Engineer: The target is the ferric uptake regulation protein from Litorivicinus lipolyticus.

Target sequence: MGKSEHSRIASLYRLRETLRQAEQNSGMSDWPLAEKVVYAIVGHAQHEGALLSVAEVESHVLLGDFSRATIYRALDGLKVRGAIKSTIDPDDGRVHRLSLAD

Starting antibody Fv: VH: QVQLQQSRAELARPGASVKMSCKASGYTFTDYSMQWVKQRPGQALEWIGYIIPENGSTKNNQKFKDKATLTADKSSSTAYMQLSSLTSDDSAVYYCARMSDHEDYWGQGTTLTVSS VL: DIVLTQSPAILSVTPGDSVSLSCRASQSIGRKLHWYQQRSHESPRLLITYGSNRVSGIPSRFSGNGSGTDFTLNINSVETEDFGMYFCQQNYSTNWTFGGGTKLEIK

Predicted structure:
């Protein structure tokens, strides 16, 4: 096993440690994995000044390992816990935008 | 499963009013607008307007501004459309629909017959 | 209001034929054009959003293209369940409109 491969594995381990700490600090350690990922996607986009549509979340690369059914259950779970909200796009009445709830 | 269950067929006289319903289930009612569509027999679809159940705001086709009133009851997850001052031109099937950027769900339609 | 003109009004075909249905908008509507199917005595069914995005569960024989004013719905190898009405719909303007429809019927 090459030194480059061991370094990549060590980096992956450190990233997982950082992620776990951030999730604990945010009080979301016991959330389903798909909810954690959807919440982060919605929040990151909002921080960058964008509100993603449901379709944009569904097709997001970070959710590529989840079924469509799992993604929609995660969206519903986040809405039930009051973590995200949906609003209609003022420029397109078919588009429902996702944001973090206050 | 998202379902939109519409009220039964209506028979009305000219000049009357009717109020039809659309009960939503299988999703969070306040997260999506509800659309209403008219279809006269053998004719094209005609958009009436939509309601945003969260705050009750509406947007109507100008042709229906004085004809159709859209309301919603959040506690029963039900959208309503009232048609006033009925004429024979109001005889049609009326649909409710949840339309989005990637999928739709439609009710089964409510048939209104206006006859003298 | 934005007028959507569909042609032809009636398209008579044999199962297995491939067809194209036209929708022309009276002004540019970008990609805000959607396609519906309505079989006899059924509610409308959304096929295509935003000109070309096939809705989940819609067979791959349906495809859409176009932007601006000229839009096309393609049906490759028509099947018996495909006969019925097809409508285009725009939500570019605040007053949403449908086209007059194309009837796809068996020859």
């Amino acid at each position: 096993m090459g030194k480059s491969e061991h370094s990549r594995i060590a980096s992956l381990y450190r990233l997982r440690e950082t992620l776990r700490q951030a999730e604990q600090n945010s009080g979301m350690s016991d959330w389903p994995l798909a909810e954690k990922v959807v919440y982060a996607i919605v929040g990151h986009a909002q921080h960058e000044g964008a509100l993603l549509s449901v379709a944009e979340v569904e097709s997001h690369v970070l959710l590529g390992d989840f079924s469509r059914a799992t993604i929609y259950r995660a969206l519903d779970g986040l809405k039930v816990r009051g973590a995200i909200k949906s609003t209609i796009d003022p420029d397109d009445g078919r588009v429902h935008r996702l944001s973090l709830a206050d | 499963q998202v379902q939109l269950q519409q009220s039964r067929a209506e028979l009305a006289r000219p000049g009357a009013s009717v109020k039809m319903s659309c009960k939503a289930s299988g999703y969070t009612f306040t997260d999506y607008s509800m659309q209403w569509v008219k279809q006269r027999p053998g004719q094209a679809l005609e958009w009436i307007g939509y309601i945003i159940p969260e705050n009750g705001s509406t947007k109507n086709n100008q042709k229906f501004k004085d004809k159709a009133t859209l309301t919603a009851d959040k506690s029963s997850s039900t959208a309503y459309m009232q048609l006033s001052s009925l004429t024979s031109d109001d005889s049609a099937v009326y649909y409710c629909a949840r339309m989005s950027d990637h999928e739709d769900y439609w009710g089964q339609g409510t048939t209104l017959t206006v006859s003298s | 209001d934005i007028v959507l003109t569909q042609s032809p009004a009636i398209l008579s075909v044999t199962p297995g034929d491939s067809v194209s249905l036209s929708c022309r908008a009276s002004q540019s509507i970008g990609r805000k054009l959607h396609w519906y199917q309505q079989r006899s005595h059924e509610s409308p069914r959304l096929l295509i959003t935003y000109g070309s995005n096939r809705v989940s569960g819609i067979p791959s024989r349906f495809s859409g293209n176009g932007s601006g004013t000229d839009f096309t719905l393609n049906i490759n190898s028509v099947e018996t369940e495909d006969f019925g009405m097809y409508f285009c719909q725009q939500n570019y303007s605040t007053n949403w409109t449908f086209g007059g429809g194309t009837k796809l019927e068996i020859k």

Analyst: Every structure and outcome here is computed, and none comes from measurement.

Engineer: With each chain numbered sequentially, how would light Q89L change the interaction with the target?

Analyst: It is predicted to make little difference, so the starting design remains the running best. Light Q89, in CDR-L3, hydrogen-bonds to target R94, whereas leucine only grazes it. The bond from light H34 to that arginine also disappears, which suggests that neither bond is essential.

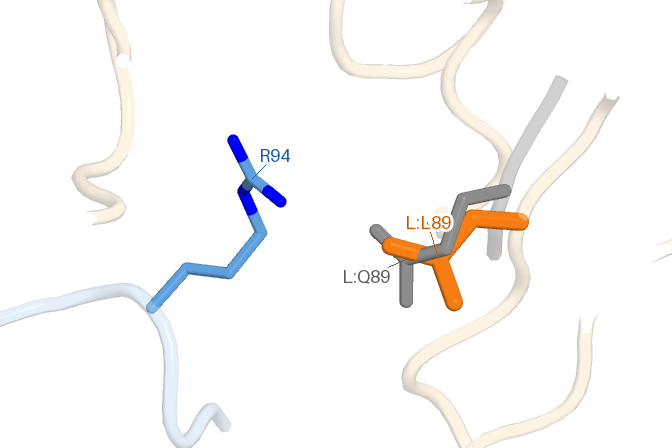
Light Q89L beside target R94, with the old side chain gray, the new one orange and the target blue. Throughout, dashed lines are the polar contacts of just the one model drawn; the description keeps to bonds found in a majority of the models.

Engineer: Does the heavy Y32K variant bind more tightly or more loosely than the running best?

Analyst: More loosely, by prediction, so it is dropped. Both side chains at this CDR-H1 position rest against target H96, but lysine brings a positive charge near target K79. Repulsion probably outweighs the packing gained elsewhere on target Y72 and R68.

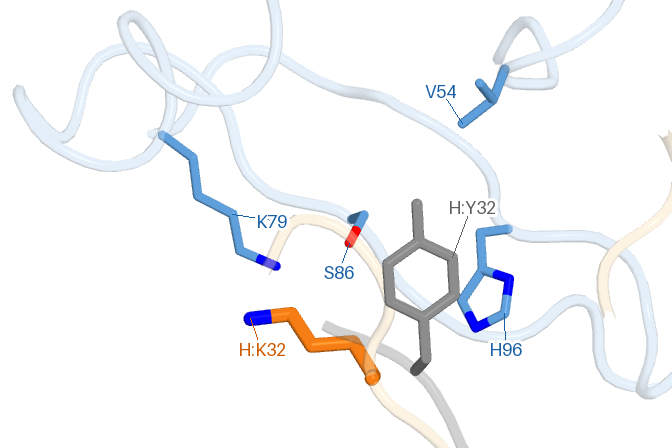
Heavy Y32K with target V54, K79, S86 and H96.

Engineer: Does heavy S33N + heavy D101E + heavy D104Y improve binding?

Analyst: No, predicted binding is far worse, and none is kept. Originally, heavy S33 has a backbone hydrogen bond with target H96, heavy D101 contacts target S53, R94 and V95, and heavy D104 forms a salt bridge with target R94. Tyrosine cannot supply that bridge, but the variant has no reliable pose, so the loss cannot be assigned to one mutation.

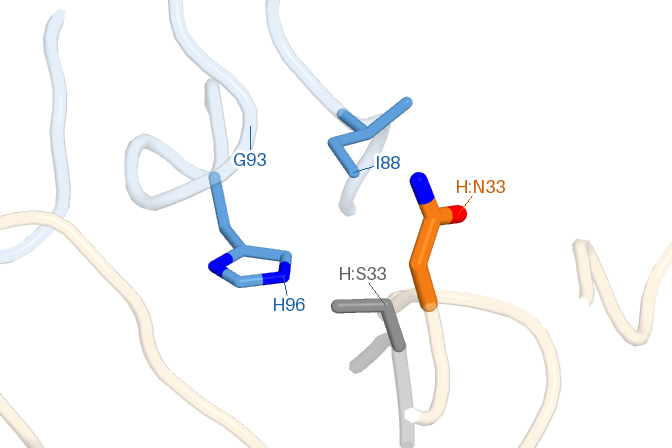
Heavy S33N, laid onto the earlier design's pose, with target I88, G93 and H96.

Engineer: Light Y50G would impair recognition of the target. True?

Analyst: True, recognition is predicted to suffer, so tyrosine stays. From CDR-L2 it lies against target D92 and hydrogen-bonds to it. Glycine has no side chain to do either and makes no lasting contact, which likely explains the loss.

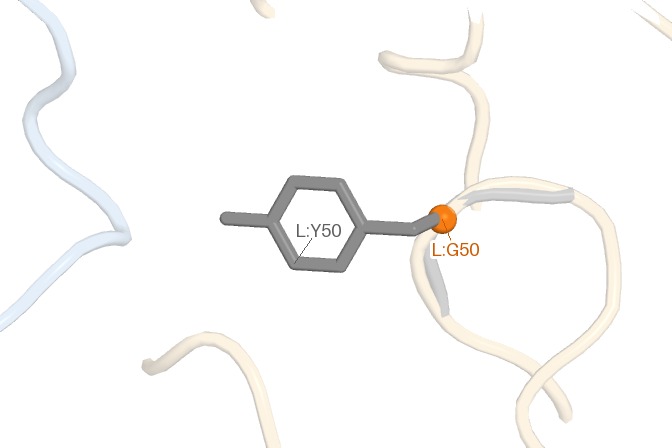
Light Y50G, with the old binder laid onto the new pose.

Engineer: How would light H34A change the interaction?

Analyst: Predicted binding stays about level, and the mutation is not adopted. Light H34 in CDR-L1 packs against and hydrogen-bonds to target R94, which alanine hardly reaches. The pose shifts, and the losses include heavy D104's salt bridge to that arginine. New bonds from heavy S33 and Y50 to the target G93 backbone may compensate.

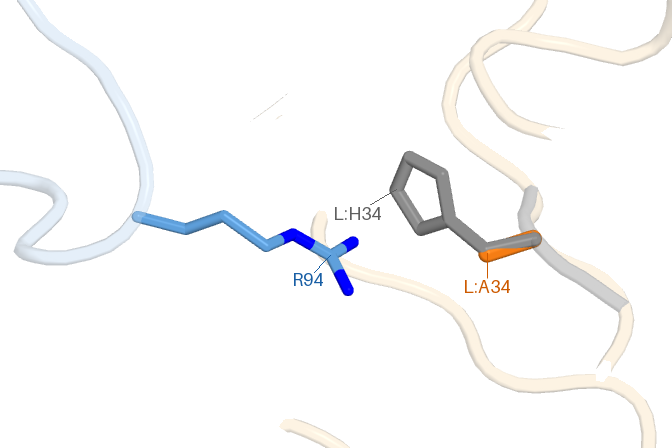
Light H34A and target R94, with the old binder laid onto the new pose.

Engineer: Is the light S56E variant tighter or looser than the running best?

Analyst: Neither; it is expected to bind about as well, so serine remains. This CDR-L2 serine hydrogen-bonds to target R68. Glutamate could in principle pair with arginine, but here it only brushes it and forms no salt bridge.

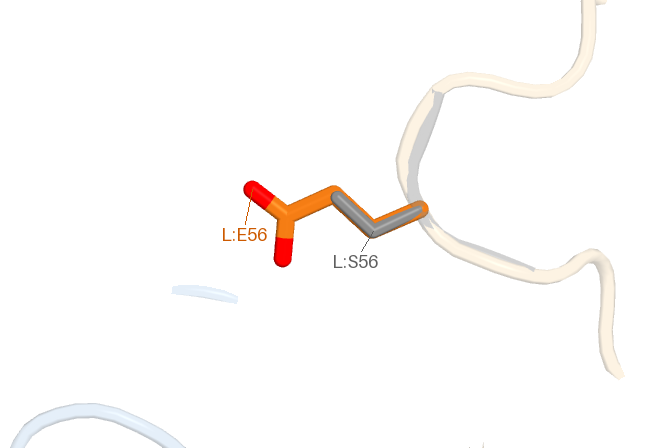
Light S56E, with the old binder superimposed on the new pose.

Engineer: Does light N91D make the antibody bind better?

Analyst: No, it is predicted to bind worse and is discarded. Light N91 in CDR-L3 hydrogen-bonds to target D92 and lies against target R94. Aspartate gains a salt bridge with the arginine but puts a negative charge beside target D92. That repulsion, along with a shifted pose that costs heavy M99 and D101 some packing, may outweigh the bridge.

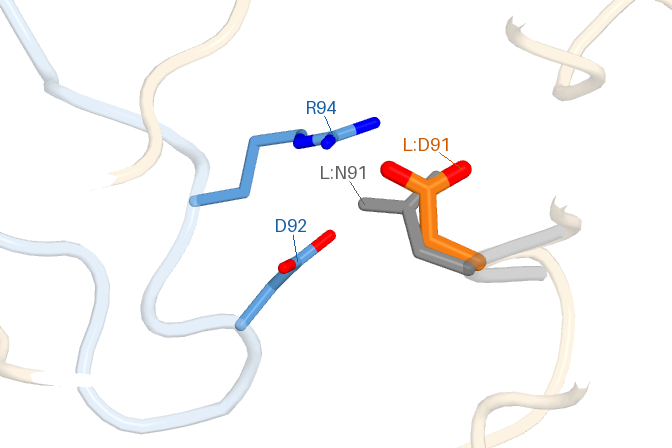
Light N91D with target D92 and R94, the old binder laid onto the new pose.

Engineer: Heavy H102R would impair recognition. True?

Analyst: Not true; predicted recognition improves, and this becomes the running best. The CDR-H3 histidine touches target V54 and A55 and hydrogen-bonds to target Y72. Arginine packs against target V54 and Y72 and reaches target D76, forming a salt bridge that plausibly outweighs having target K79 nearby. The pose also shifts: heavy S33 gains a bond to the target G93 backbone, while light K32 loses contacts with target D91 and D92.

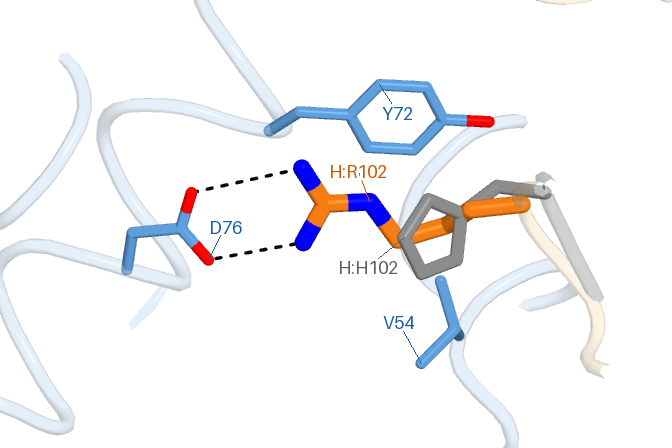
Heavy H102R with target V54, Y72 and D76, the old binder laid onto the new pose.

Engineer: How would adding light W96Y change the interaction?

Analyst: It is predicted to strengthen it, so it joins heavy H102R in the running best. The CDR-L3 tryptophan simply rests against target R94. Tyrosine packs against target D92 and hydrogen-bonds to both that residue and the target R94 backbone. A hydroxyl, able to donate and accept hydrogen bonds, seems well suited to this polar loop.

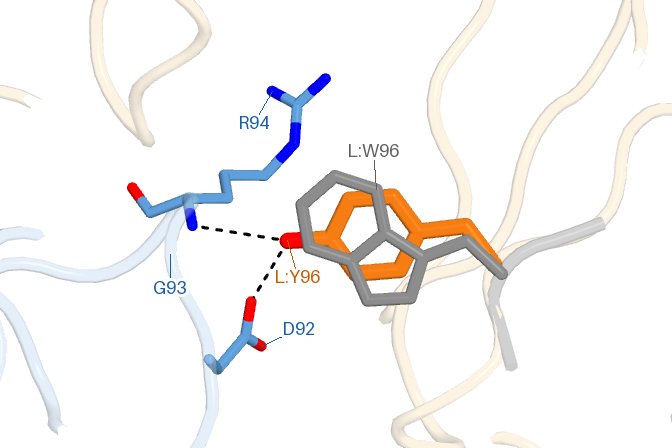
Light W96Y with target D92, G93 and R94.

Engineer: Does heavy Y32F + heavy D101T + light Y96R bind more tightly or more loosely?

Analyst: Far more loosely, by prediction, so all three are left behind. The original residues contact target H96 through heavy Y32, target A55, R94 and V95 through heavy D101, and target D92 and R94 through light Y96. Losing the light tyrosine's bonds may matter, but with three mutations and no dependable pose, the cause stays open.

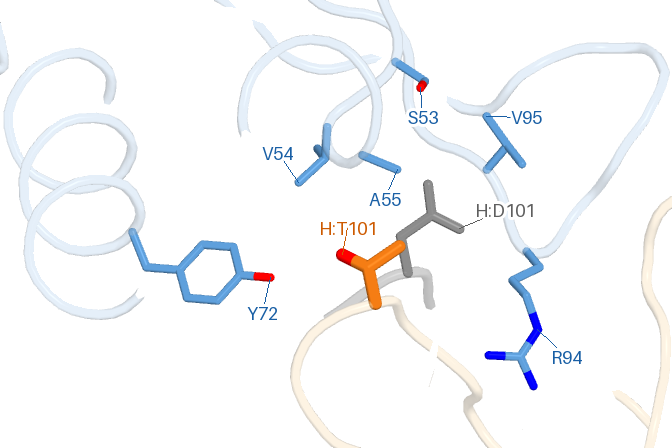
Heavy D101T, laid onto the earlier design's pose, with target S53, V54, A55, Y72, R94 and V95.

Engineer: Does heavy D101F on its own improve binding?

Analyst: No, computed binding falls sharply, and aspartate stays. Phenylalanine preserves the contact with target A55 and the backbone bond to target R94 but loses target V95. Next door, heavy R102 trades its salt bridge with target D76 for one with target E58, close to the like-charged target R68. The bulky ring may therefore harm its neighbour's interactions too.

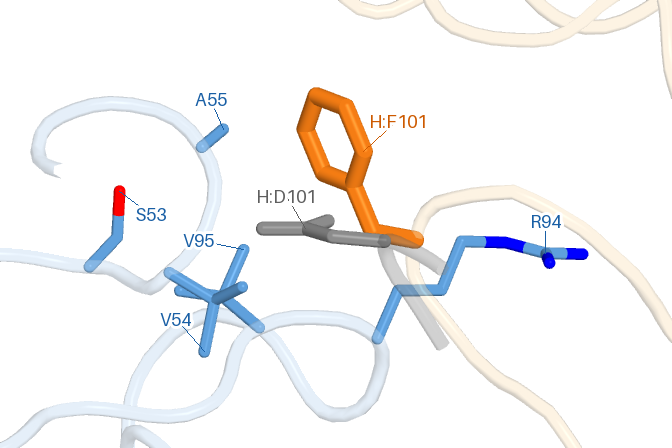
Heavy D101F with target S53, V54, A55, R94 and V95.

Engineer: Light T94K would impair recognition. True?

Analyst: Not true; predicted recognition holds steady, and the running best is unchanged. This CDR-L3 threonine only skims target D91. Lysine finds no lasting partner despite that nearby acid, so little appears to be lost or gained.

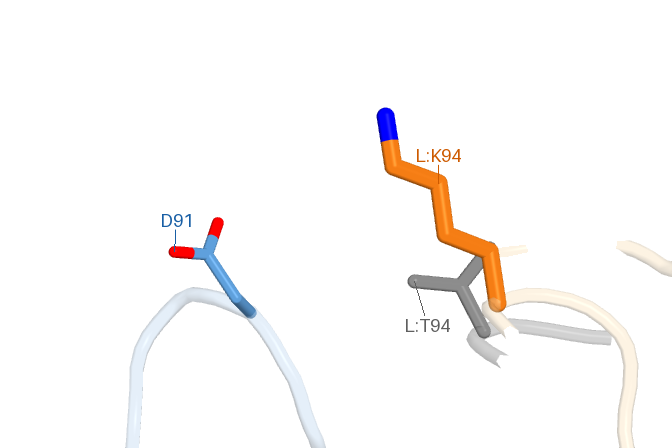
Light T94K with target D91.

Engineer: How would heavy D101W change the interaction?

Analyst: It is predicted to weaken it greatly and is rejected. Aspartate fits against target A55 and V95 while its backbone bonds to target R94. The tryptophan variant cannot be placed reliably, so its contacts are unknown. Together with phenylalanine, it suggests that this site accommodates large rings poorly.

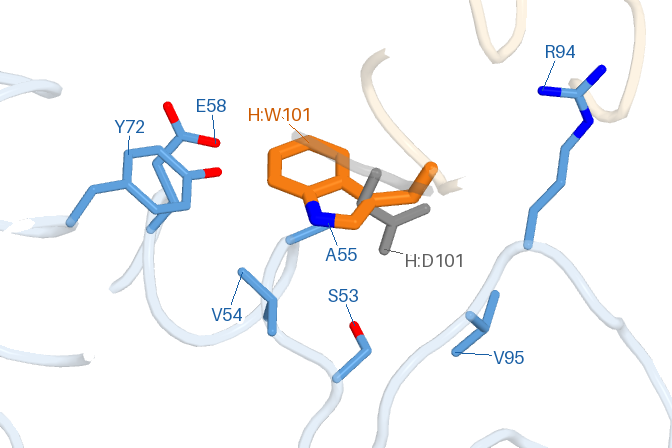
Heavy D101W with target S53, V54, A55, E58, Y72, R94 and V95.

Engineer: Is heavy D101E + light S52T + light N91H tighter or looser than the running best?

Analyst: Tighter, according to the prediction, and all three are carried forward. The longer heavy E101 hydrogen-bonds to the backbone of target V54 and A55, replacing aspartate's backbone bond to target R94, and packs against target V54 and V95. Light H91 keeps asparagine's bond to target D92 and adds packing on target D92 and R94. Light position 52 has no steady contact before or after.

Glutamate and histidine are both plausible contributors, but neither is tested alone. Heavy D101E also belongs to the earlier triple mutant that fares far worse, so it does not guarantee a gain.

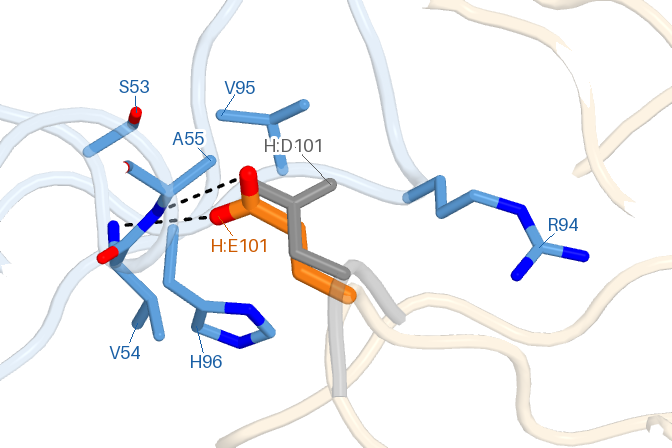
Heavy D101E with target S53, V54, A55, R94, V95 and H96.

Engineer: Does heavy Y50R + heavy R102K + light Y96A bind better?

Analyst: No, modelled binding is worse, and the set is dropped. Heavy position 50, in CDR-H2, moves its hydrogen bond from the backbone of target G93 to that of target P90. Heavy K102 retains target Y72 but loses target V54 and the D76 salt bridge, while light A96 gives up tyrosine's bonds to target D92 and R94. New salt bridges elsewhere to target D91 and D92 apparently fall short, though each mutation's share is unknown.

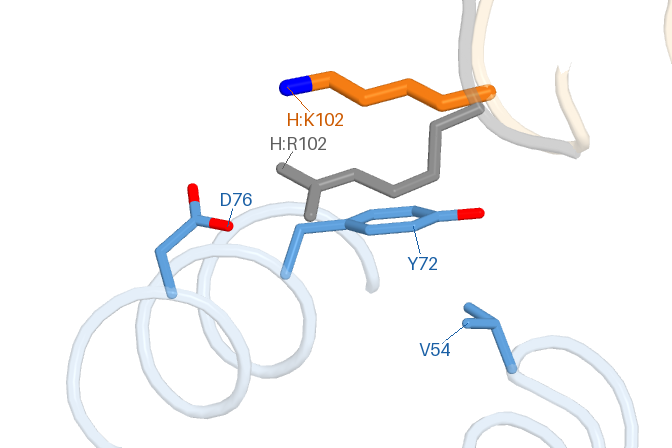
Heavy R102K with target V54, Y72 and D76.

Engineer: Light N95S would impair recognition. True?

Analyst: Not true; recognition is expected to stay about the same, and asparagine is retained. Although the position lies in CDR-L3, neither side chain makes a persistent contact with the target, which fits the lack of effect.

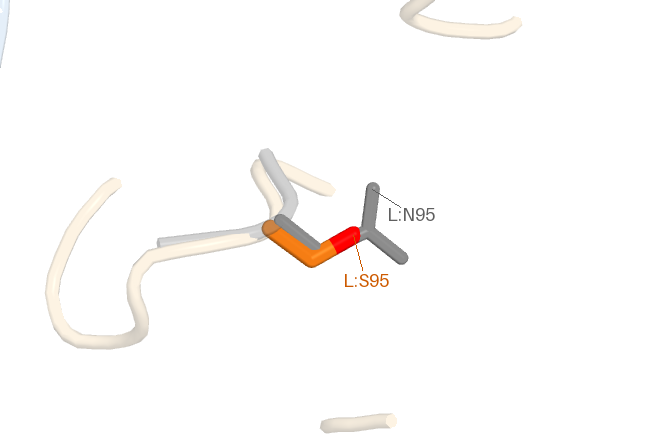
Close-up of light N95S.

Engineer: How would heavy S100G change the interaction?

Analyst: The prediction shows little change, so the running best stands. This CDR-H3 residue bonds to target R94 through the backbone, which glycine can also do. Neighbouring heavy E101 exchanges a bond to the target V54 backbone for one to the target H96 backbone, apparently an even trade.

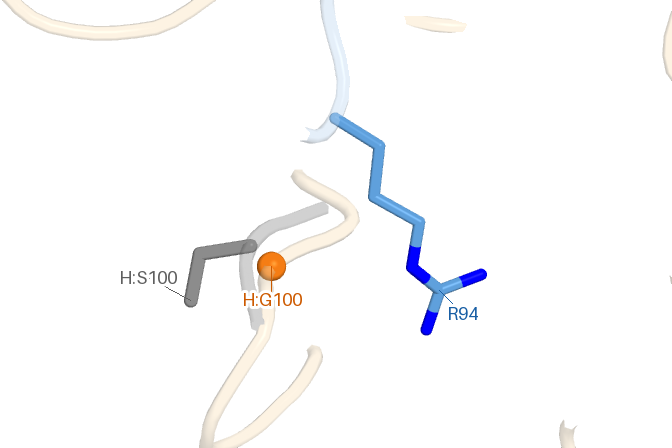
Heavy S100G with target R94.

Engineer: Does the heavy S33Y variant bind more tightly or more loosely?

Analyst: Much more loosely, by prediction, so serine stays. This small CDR-H1 residue sits against target G93 and bonds to its backbone. Tyrosine touches target I88 and G93 and bonds to the target D89 backbone instead. Meanwhile, heavy I52 loses target I88, and light Y96 loses its bond to target R94. The ring may be crowding out useful contacts.

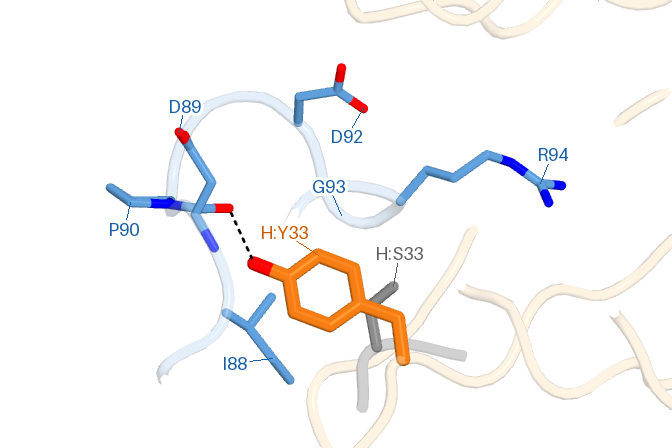
Heavy S33Y with target I88, D89, P90, D92, G93 and R94.

Engineer: Which design is best overall?

Analyst: The one carrying heavy D101E + heavy H102R + light S52T + light N91H + light W96Y. It is predicted to bind far better than the start, and its interface is modelled with confidence.

Final sequence: VH: QVQLQQSRAELARPGASVKMSCKASGYTFTDYSMQWVKQRPGQALEWIGYIIPENGSTKNNQKFKDKATLTADKSSSTAYMQLSSLTSDDSAVYYCARMSEREDYWGQGTTLTVSS VL: DIVLTQSPAILSVTPGDSVSLSCRASQSIGRKLHWYQQRSHESPRLLITYGTNRVSGIPSRFSGNGSGTDFTLNINSVETEDFGMYFCQQHYSTNYTFGGGTKLEIK

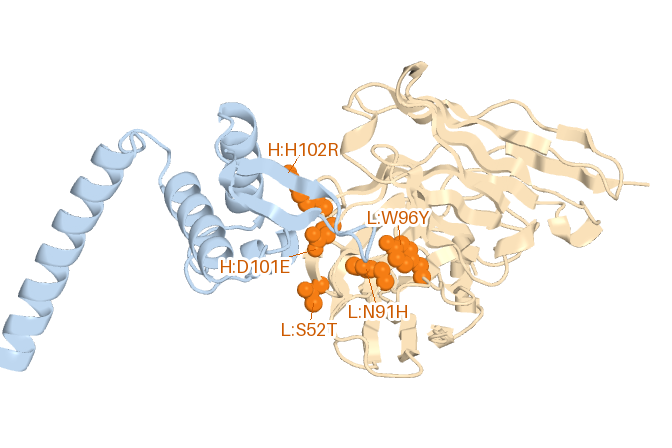
The whole final complex, with the target pale blue, the binder pale orange and the side chains that differ from the start as orange spheres.

Engineer: What does this target want from a binder?

Analyst: The predictions favor a close, polar fit around the target loop from D92 to V95. Light H91 and Y96 offer rings that both pack against and hydrogen-bond to target D92. Heavy S33 and Y50 bond to the target G93 backbone. Target R94 receives a salt bridge from heavy D104, packing from heavy M99 and a backbone bond from heavy position 100, while its contacts with light H34 and Q89 appear dispensable in the starting design.

On the target's helices, they favor arginine at heavy 102, reaching target D76, and an acidic residue at heavy 101, where glutamate bonds to the backbone of target V54 and A55. The support for heavy E101 and light H91 comes only from a combination. Tyrosine is worth keeping at heavy 32, against target H96, and at light 50, which ends up against target A55.

They disfavor large rings at heavy 33 and 101, lysine at heavy 32 near target K79, aspartate at light 91 beside target D92, and removing the side chain at light 50.